Side-chain swaps in a nanobody against a YhcH/YjgK/YiaL family protein

An asparagine on one strand of the target stands out at this site, because two of the starting nanobody's binding loops hydrogen-bond to it. The target is a YhcH/YjgK/YiaL family protein from Eubacteriales. Every structure and binding effect here is a prediction from computer-built interfaces, and none is measured.

Target sequence: MIIDKLEHASRYYSISPDLEYALRYLEEHREELAQQPLGVSKLTDRLQIKYLSYNTVEGSRKWESHLEFTDLQYMIRGAERIGFNQAQCMVNPSKQEGKDQILYDGDGDRIRVPEGYFIILFPGEVHMSKLADKETAPVQKASLKIRL

Starting nanobody: QVQLVETGGGLVQAGGSLRLSCAASGRALSLYHVAWFRQAPGTEREFVALIQPFGTTNYADSVKGRFVISRDNDKNMAYLQMNSLKSEDTAIYYCGAFQVYDDDGIDIFGQYYYWGQGTQVTVSS

Modelled complex:
């Protein structure tokens, strides 16, 4: 898991060519991201971008992981907390039928992801997203899914 | 609970302008997406414009460049400025407000989805 300012994105280019492309896309379109239509579009055969506008949730959501993609999330407006833990620290893994999702019981740290920051969630990392920082608040976010 | 009241409708000649207002009470609009829809006699209600909590807008193709949606969260108001009106713009205009929670493909708009009573706009040639 990586959390950093978009200004620092070049630190992570060497991880993979697909991640470099996704980070550069965010940097090059930064001033336009807020004006994009909601929903999913394909950028390449291996890269989707989803534009989201939602309210954060107080309390708890599901703990989950995915195996088939890296999730790069960029906070366009507003902030949220994202719960994080390693799969070996979680209990009761439950693979969901017909989709790339494993659900977990357990706990973890809830990390604040501010406006203008990105988070990278690698395959197999356990997370709980869209949590309120202090109280329910609006968030505008881009989610880039990078297929293995 | 959000209560919504539309005002500013009326009769106007083609090419004219009207500004619709949507006054909210009960809860702050700052958490809500606000949309305008319209319904002409004998038709289904159609989308006109949307404004997100942070101000990003979306328009139906039929009104792009003529209509401007805006919001004033401090006054708990949303607006629809309608310019270059045409006879086909004649309808009852409804203001709606809703919260979005991404719930893994489950549509939750209905539980927090509120409408005003509507305001009539009539465009004469």
């Amino acid at each position: 898991m990586i959390i950093d300012k978009l200004e620092h994105a070049s630190r992570y280019y060497s991880i993979s060519p697909d991640l470099e492309y996704a980070l550069r896309y965010l940097e090059e379109h930064r001033e336009e991201l807020a004006q994009q239509p909601l929903g999913v579009s394909k950028l390449t055969d291996r890269l989707q971008i989803k534009y989201l506008s939602y309210n954060t949730v107080e309390g708890s959501r599901k703990w989950e992981s995915h195996l088939e993609f890296t999730d790069l999330q960029y906070m366009i407006r507003g902030a949220e907390r994202i719960g994080f833990n390693q799969a070996q620290c979680m209990v009761n893994p439950s693979k969901q039928e017909g989709k790339d999702q494993i659900l977990y019981d357990g706990d973890g740290d809830r990390i604040r992801v501010p406006e203008g920051y990105f988070i990278i969630l690698f395959p197999g990392e356990v997370h709980m997203s869209k949590l309120a920082d202090k109280e329910t608040a609006p968030v505008q976010k881009a989610s880039l899914k990078i297929r293995l | 609970q959000v209560q919504l009241v539309e005002t500013g409708g009326g009769l106007v000649q083609a090419g004219g302008s009207l500004r619709l207002s949507c006054a909210a009470s009960g809860r702050a609009l700052s958490l809500y997406h606000v949309a305008w829809f319209r319904q002409a006699p004998g038709t289904e209600r159609e989308f006109v414009a949307l404004i997100q909590p942070f101000g990003t807008t979306n328009y139906a193709d039929s009104v792009k460049g003529r209509f401007v949606i805006s919001r004033d969260n401090d006054k708990n108001m949303a607006y629809l400025q309608m310019n270059s009106l045409k006879s086909e713009d004649t309808a009852i205009y409804y203001c709606g407000a809703f919260q979005v929670y991404d719930d893994d493909g489950i549509d939750i708009f209905g539980q927090y989805y509120y409408w005003g009573q509507g305001t009539q706009v009539t465009v004469s040639s």

Numbering runs sequentially along each chain, with no antibody scheme. That asparagine is the target's Asn55. Target residues are always labelled as such, and the rest belong to the nanobody. Each design is built on the current lead, initially the starting sequence.

The first design has threonine in place of Asn58, glutamate in place of Gln99 and leucine in place of Val100. Asn58 has no steady contact, Gln99 grazes target Asn55, and Val100 rests on target Tyr54 while pairing backbones with target Asn55. Against the current lead, this variant loses on predicted affinity. Glu99 gains a hydrogen bond to that asparagine, but Leu100 loses the backbone pairing and CDR2 loses two hydrogen bonds, which may outweigh the gain.

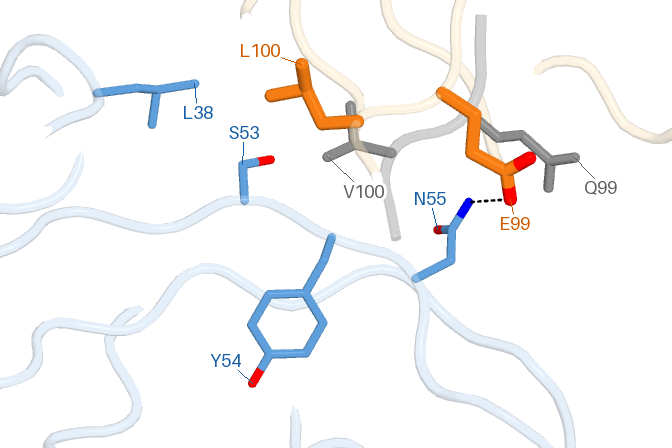
Leucine at 100 and glutamate at 99 near target Leu38, Ser53, Tyr54 and Asn55, with old side chains gray, new ones orange and target residues blue. The close-ups each come from a single predicted structure, whose polar contacts are dashed; a bond that most other predictions lack is treated as absent in the text.

Next come asparagine in place of Gly105 and serine in place of Gly110, two CDR3 positions without steady contacts. The complex is predicted to form less readily. Neither new residue engages the target, and Thr56 loses its hydrogen bond to target Gln140. Replacing flexible glycines may alter the loop's shape.

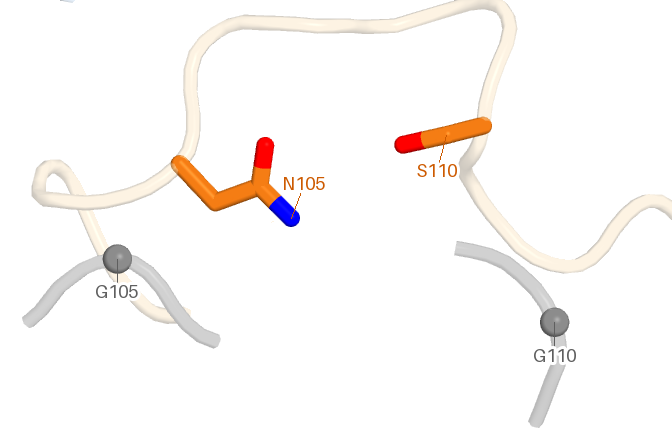
Asparagine at 105 and serine at 110, with no target residue close enough to draw.

Leucine goes in place of Val100, Tyr101 and Ile106 together. Val100 holds the backbone pairing, Tyr101 lies against target Asn55 and Val57, and Ile106 has no steady partner. In simulations, this variant binds far less favorably than the current lead. No reliable pose emerges. Losing the broad tyrosine ring is one plausible cause.

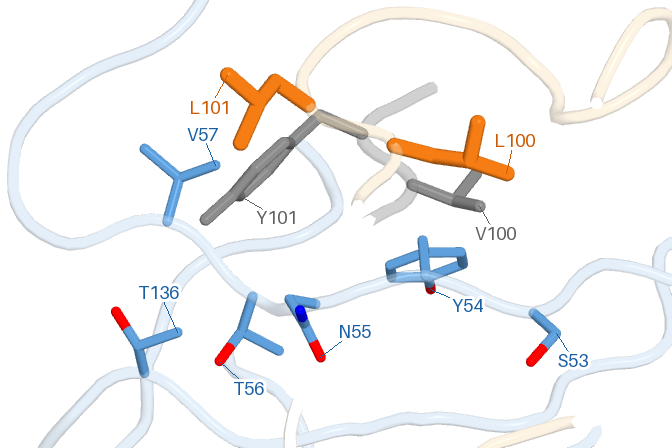
Leucines at 100 and 101 near target Tyr54, Asn55 and Val57.

Another design puts valine in place of Thr56 and leucine in place of Val100, the residue on target Tyr54. In CDR2, Thr56 touches target Ala34 and Gln35 and hydrogen-bonds to target Gln140 and the Ala34 backbone. The pair loses heavily on predicted affinity. Its placement is uncertain, so although valine lacks threonine's hydroxyl, the cause stays open.

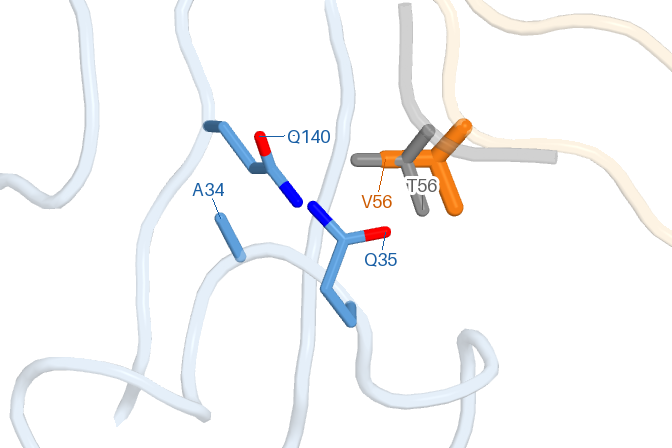
Valine at 56 near target Ala34, Gln35 and Gln140.

Leucine in place of Val100, at the backbone pairing, now comes with lysine in place of Tyr112, which has no steady contact. The complex is expected to form about as readily. Leu100 keeps both of valine's interactions, and Asp103 settles against target Leu52. Leucine can evidently fit here.

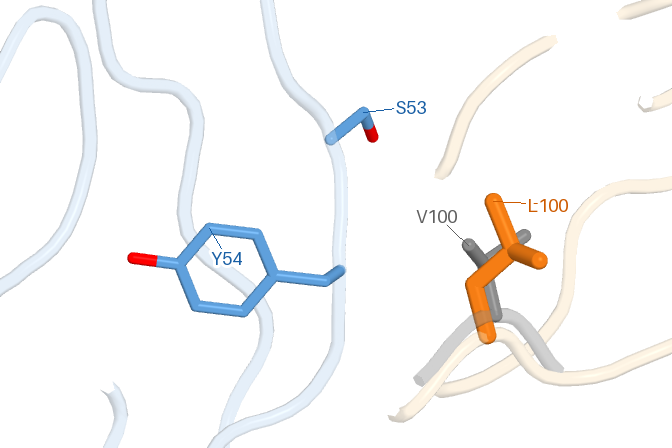
Leucine at 100 beside target Ser53 and Tyr54.

Alanine in place of Thr56 and glutamate in place of Val100 change the contacts with the target's Ala34 helix and Tyr54 strand. The modelled variant binds far less favorably, with no dependable pose. Alanine offers less surface, and glutamate puts a charge where a hydrophobic group sat. Either could be costly.

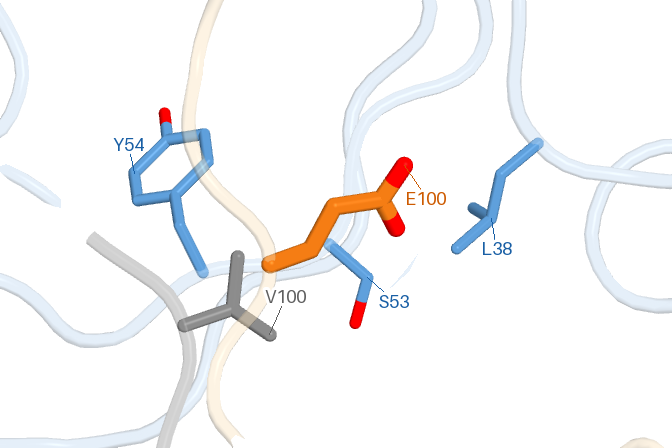
Glutamate at 100 near target Leu38, Ser53 and Tyr54.

Proline in place of Ala28, a CDR1 residue without steady contact, accompanies glutamate in place of Gln99, which grazes target Asn55. This variant wins on predicted affinity and becomes the current lead. Neither swap adds a direct contact. Leu31 gains packing on target Asn55 and Thr136, and Phe54 on target Gln140, while CDR2 loses two hydrogen bonds. The first design shows those shifts too, so they cannot explain the win alone. Proline might stiffen CDR1 helpfully.

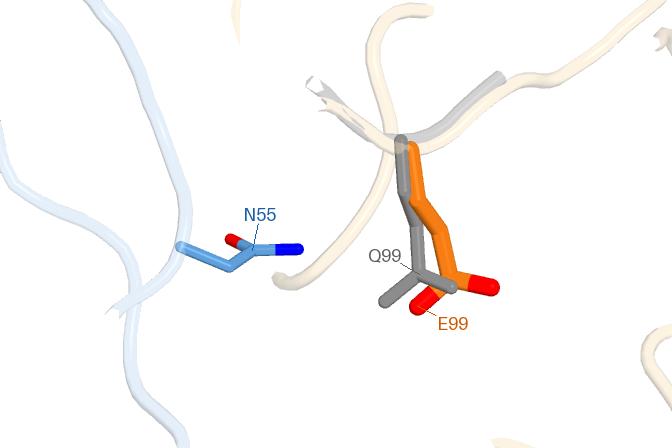
Glutamate at 99 beside target Asn55.

On this lead, leucine goes in place of both Val100, on target Tyr54, and Ile106, which brushes target Leu38 and Ser53. The complex is predicted to form much less readily. Leu100 keeps its backbone pairing but shifts onto target Ser53, Leu106 has no steady contact, and Gln52 leaves target Leu38. Poorer packing may contribute.

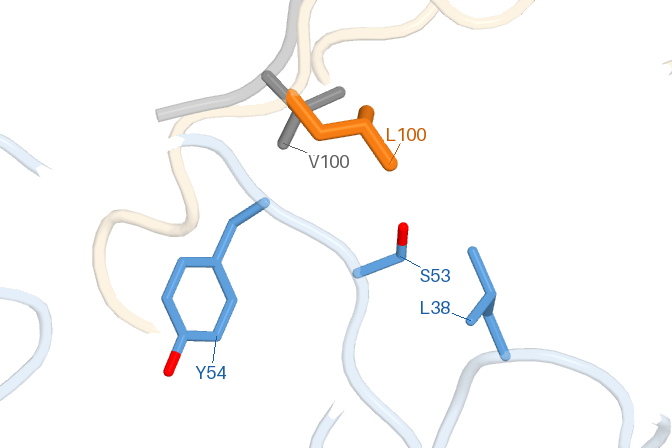
Leucine at 100 near target Leu38, Ser53 and Tyr54.

The next design has isoleucine in place of Leu31 and valine in place of the lightly touching Ile106. Leu31 sits against target Asn55, Thr136 and Ala137, and its backbone hydrogen-bonds to the asparagine. In simulations, binding is far less favorable and the pose is unresolved. Isoleucine branches closer to the backbone, which might disturb that fit.

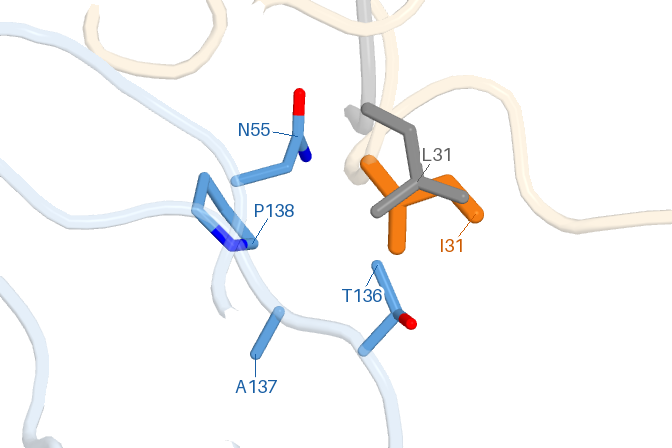
Isoleucine at 31 near target Asn55, Thr136, Ala137 and Pro138.

Tyrosine in place of His33 is paired with leucine in place of Thr56. His33 skims target Leu38 and Ser53, while Thr56 touches target Gln35 and bonds to the target's Ala34 backbone. The variant loses by a wide margin on predicted affinity. Tyr33 hydrogen-bonds to target Ser53 and Leu56 still touches target Gln35, but the Ala34 bond disappears and Gln52 leaves target Leu38. Two larger side chains may crowd the interface.

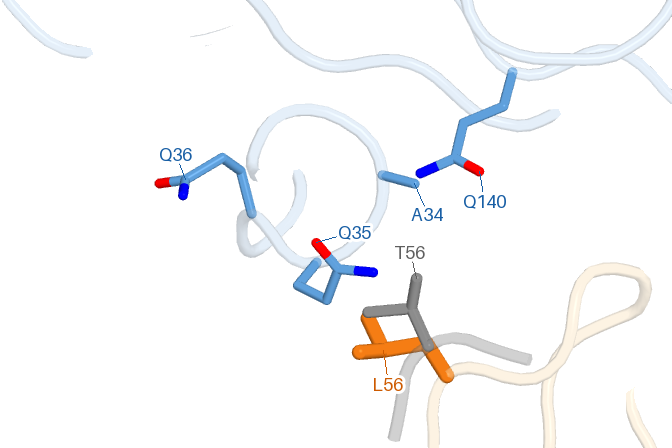
Leucine at 56 near target Ala34, Gln35, Gln36 and Gln140.

Then come valine in place of Thr56, threonine in place of Asn58 and leucine in place of Ile106. Thr56 holds the target's Ala34 backbone, Asn58 has no steady partner, and Ile106 brushes target Leu38 and Ser53. The complex is predicted to form more readily, so all three carry forward. Val56 keeps the contact with target Gln35, positions 58 and 106 show no steady contact, and His33 packs against target Ser53. The hydroxyl at 56 appears dispensable in this background, perhaps because valine preserves threonine's shape.

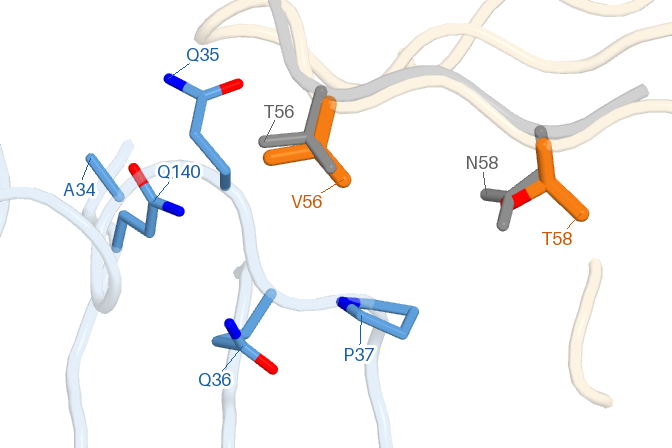
Valine at 56 and threonine at 58 near target Ala34, Gln35, Gln36 and Pro37.

Glutamate in place of Gly110 and lysine in place of Tyr112 change two CDR3 residues without steady contacts. The modelled variant binds more favorably and becomes the current lead. Neither new side chain engages the target, so the contacts offer no explanation.

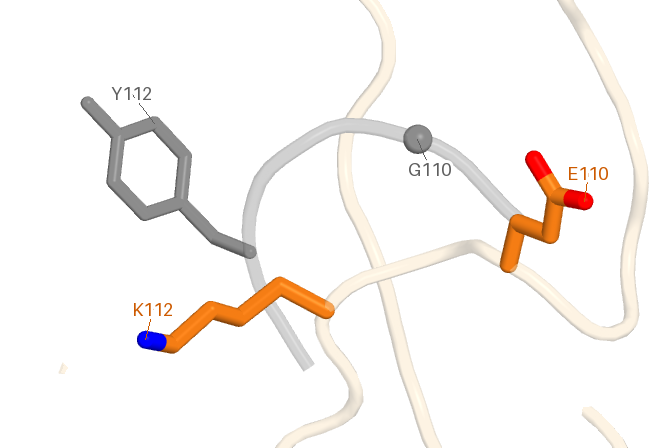
Glutamate at 110 and lysine at 112, with the old binder laid onto the new pose and no target residue close enough to draw.

The following design has isoleucine in place of both Phe54 and Val100, and glutamine in place of Tyr101. Phe54 covers target Arg77, Pro138, Val139 and Gln140. The other two line the target's Asn55 strand, with the Tyr101 backbone also bonding to target Arg61. The variant loses heavily on predicted affinity, and no trustworthy pose appears. Removing two aromatic rings probably sacrifices much packing.

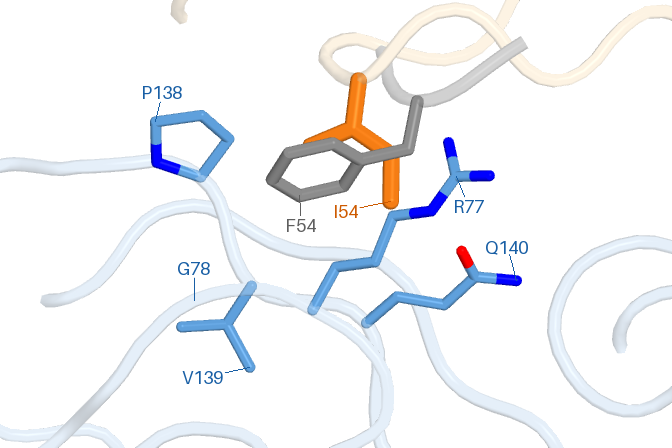
Isoleucine at 54 near target Arg77, Pro138, Val139 and Gln140.

Leucine in place of Val100, on target Tyr54, returns with asparagine in place of Gly105, which has no steady contact. The complex is expected to form more readily, and both swaps join the current lead. Leu100 keeps the packing and backbone pairing, while Asn105 stays unengaged. His33 gains packing on target Leu38 and a bond to the target's Ser53 backbone, and Gln52 bonds to the target's Gln36 backbone. Both swaps also appear in losing designs, so the gain likely depends on the surrounding sequence.

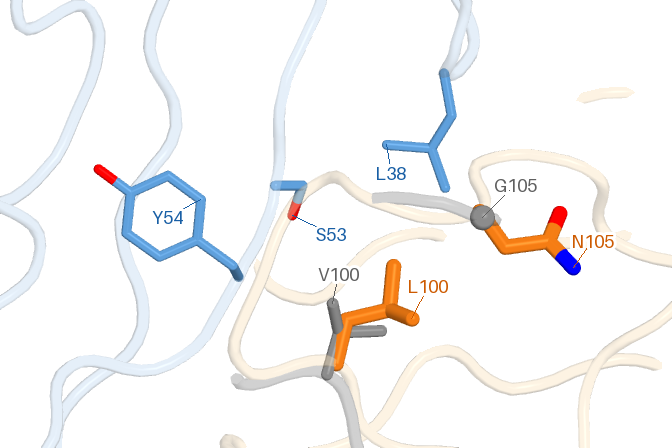
Leucine at 100 and asparagine at 105, with target Leu38, Ser53 and Tyr54.

Next are tryptophan in place of Pro53, aspartate in place of Tyr101 and glutamine in place of Asp103. Pro53 touches target Pro138, and Tyr101 lies on target Asn55 and Val57. Asp103 forms a salt bridge with target Lys50 and touches target Leu52 and Lys130. In simulations, this variant binds far less favorably, without a credible pose. Added bulk, a lost ring and a lost charge pair are all possible causes.

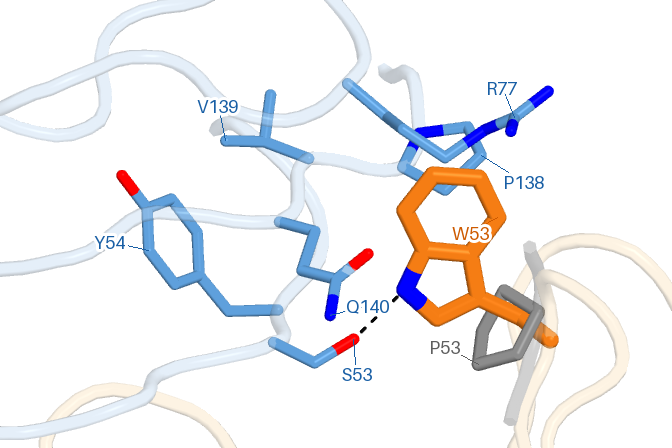
Tryptophan at 53 near target Ser53, Tyr54, Arg77 and Pro138.

Tryptophan then goes in place of both Phe54, on the target's Arg77 and Pro138 patch, and Leu100, on target Tyr54. The variant loses by a large margin on predicted affinity. It has no well-defined pose, suggesting that at least one position cannot fit the double ring.

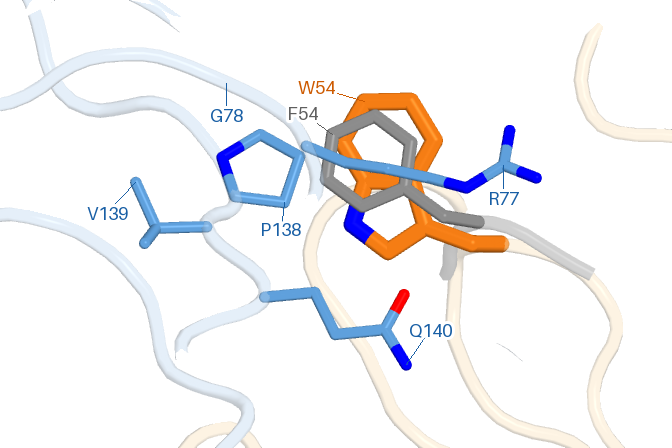
Tryptophan at 54 near target Arg77, Pro138, Val139 and Gln140.

Histidine in place of Ser30, which grazes target Pro138, comes with tyrosine in place of Phe54, on the same patch. The complex is predicted to form about as readily, so the current lead stays. His30 packs against target Pro138 and the nanobody's Tyr54 bonds to that proline's backbone, but position 54 loses target Gln140 and Val56 loses target Gln36. The gains and losses may cancel.

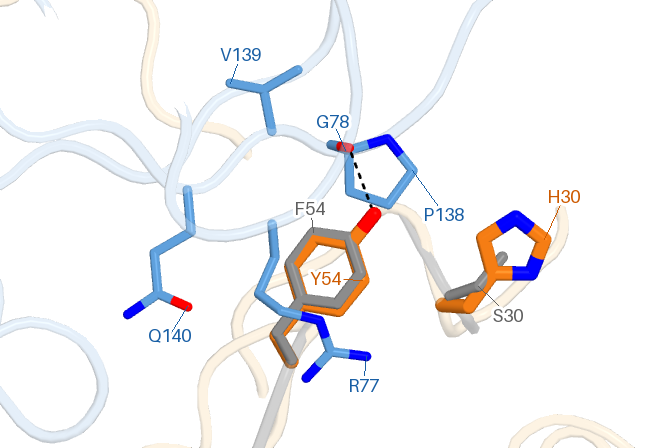
Tyrosine at 54 and histidine at 30 near target Arg77, Pro138, Val139 and Gln140.

Asparagine in place of His33 is combined with aspartate in place of Pro53. His33 touches target Leu38 and Ser53 and bonds to the serine's backbone, while Pro53 meets target Pro138. The modelled variant binds far less favorably, with no reliable placement. Asparagine may fall short of histidine's reach, and aspartate seems a poor partner for a nonpolar proline ring.

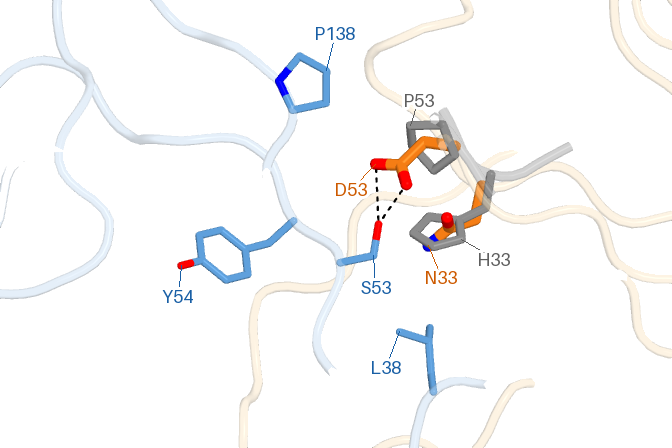
Asparagine at 33 and aspartate at 53 near target Leu38, Ser53, Tyr54 and Pro138.

The best design overall carries Pro28, Val56, Thr58, Glu99, Leu100, Asn105, Leu106, Glu110 and Lys112. It is predicted to bind far better than the start, with a confidently modelled interface.

Final sequence: QVQLVETGGGLVQAGGSLRLSCAASGRPLSLYHVAWFRQAPGTEREFVALIQPFGVTTYADSVKGRFVISRDNDKNMAYLQMNSLKSEDTAIYYCGAFELYDDDNLDIFEQKYYWGQGTQVTVSS

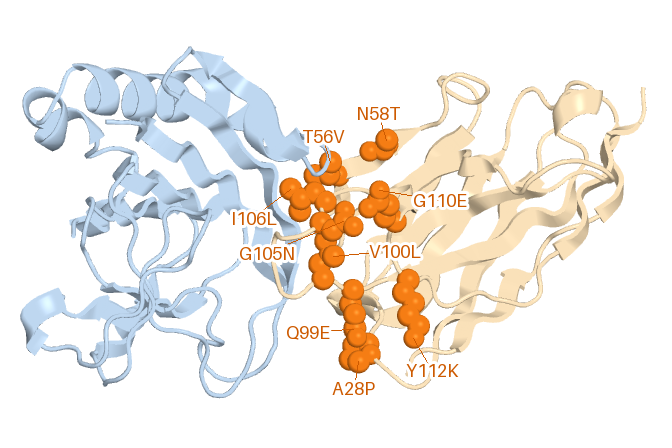
The whole final complex, with the target pale blue, the nanobody pale orange and side chains that differ from the start as orange spheres.

The predictions favor a binder that holds target Asn55 through backbone hydrogen bonds from positions 31 and 100, with leucine at 31 and valine or leucine at 100 against target Tyr54. They favor keeping Tyr101 over target Val57, His33 at target Ser53, Pro53 on target Pro138, and phenylalanine or tyrosine at 54 by target Arg77. Around this core, compact Val56 meets target Gln35, Gln52 bonds to target Gln36, Asp103 pairs with target Lys50, and Leu106 ends up against target Gly39 and Leu52.

The predictions disfavor designs that put tryptophan at 53, 54 or 100, acids at 53, 100 or 101, or non-aromatic residues at 54 or 101. All of these come from combined swaps, so individual blame is uncertain. The favored designs keep the aromatic core and make modest changes around it, each judged in its own sequence background.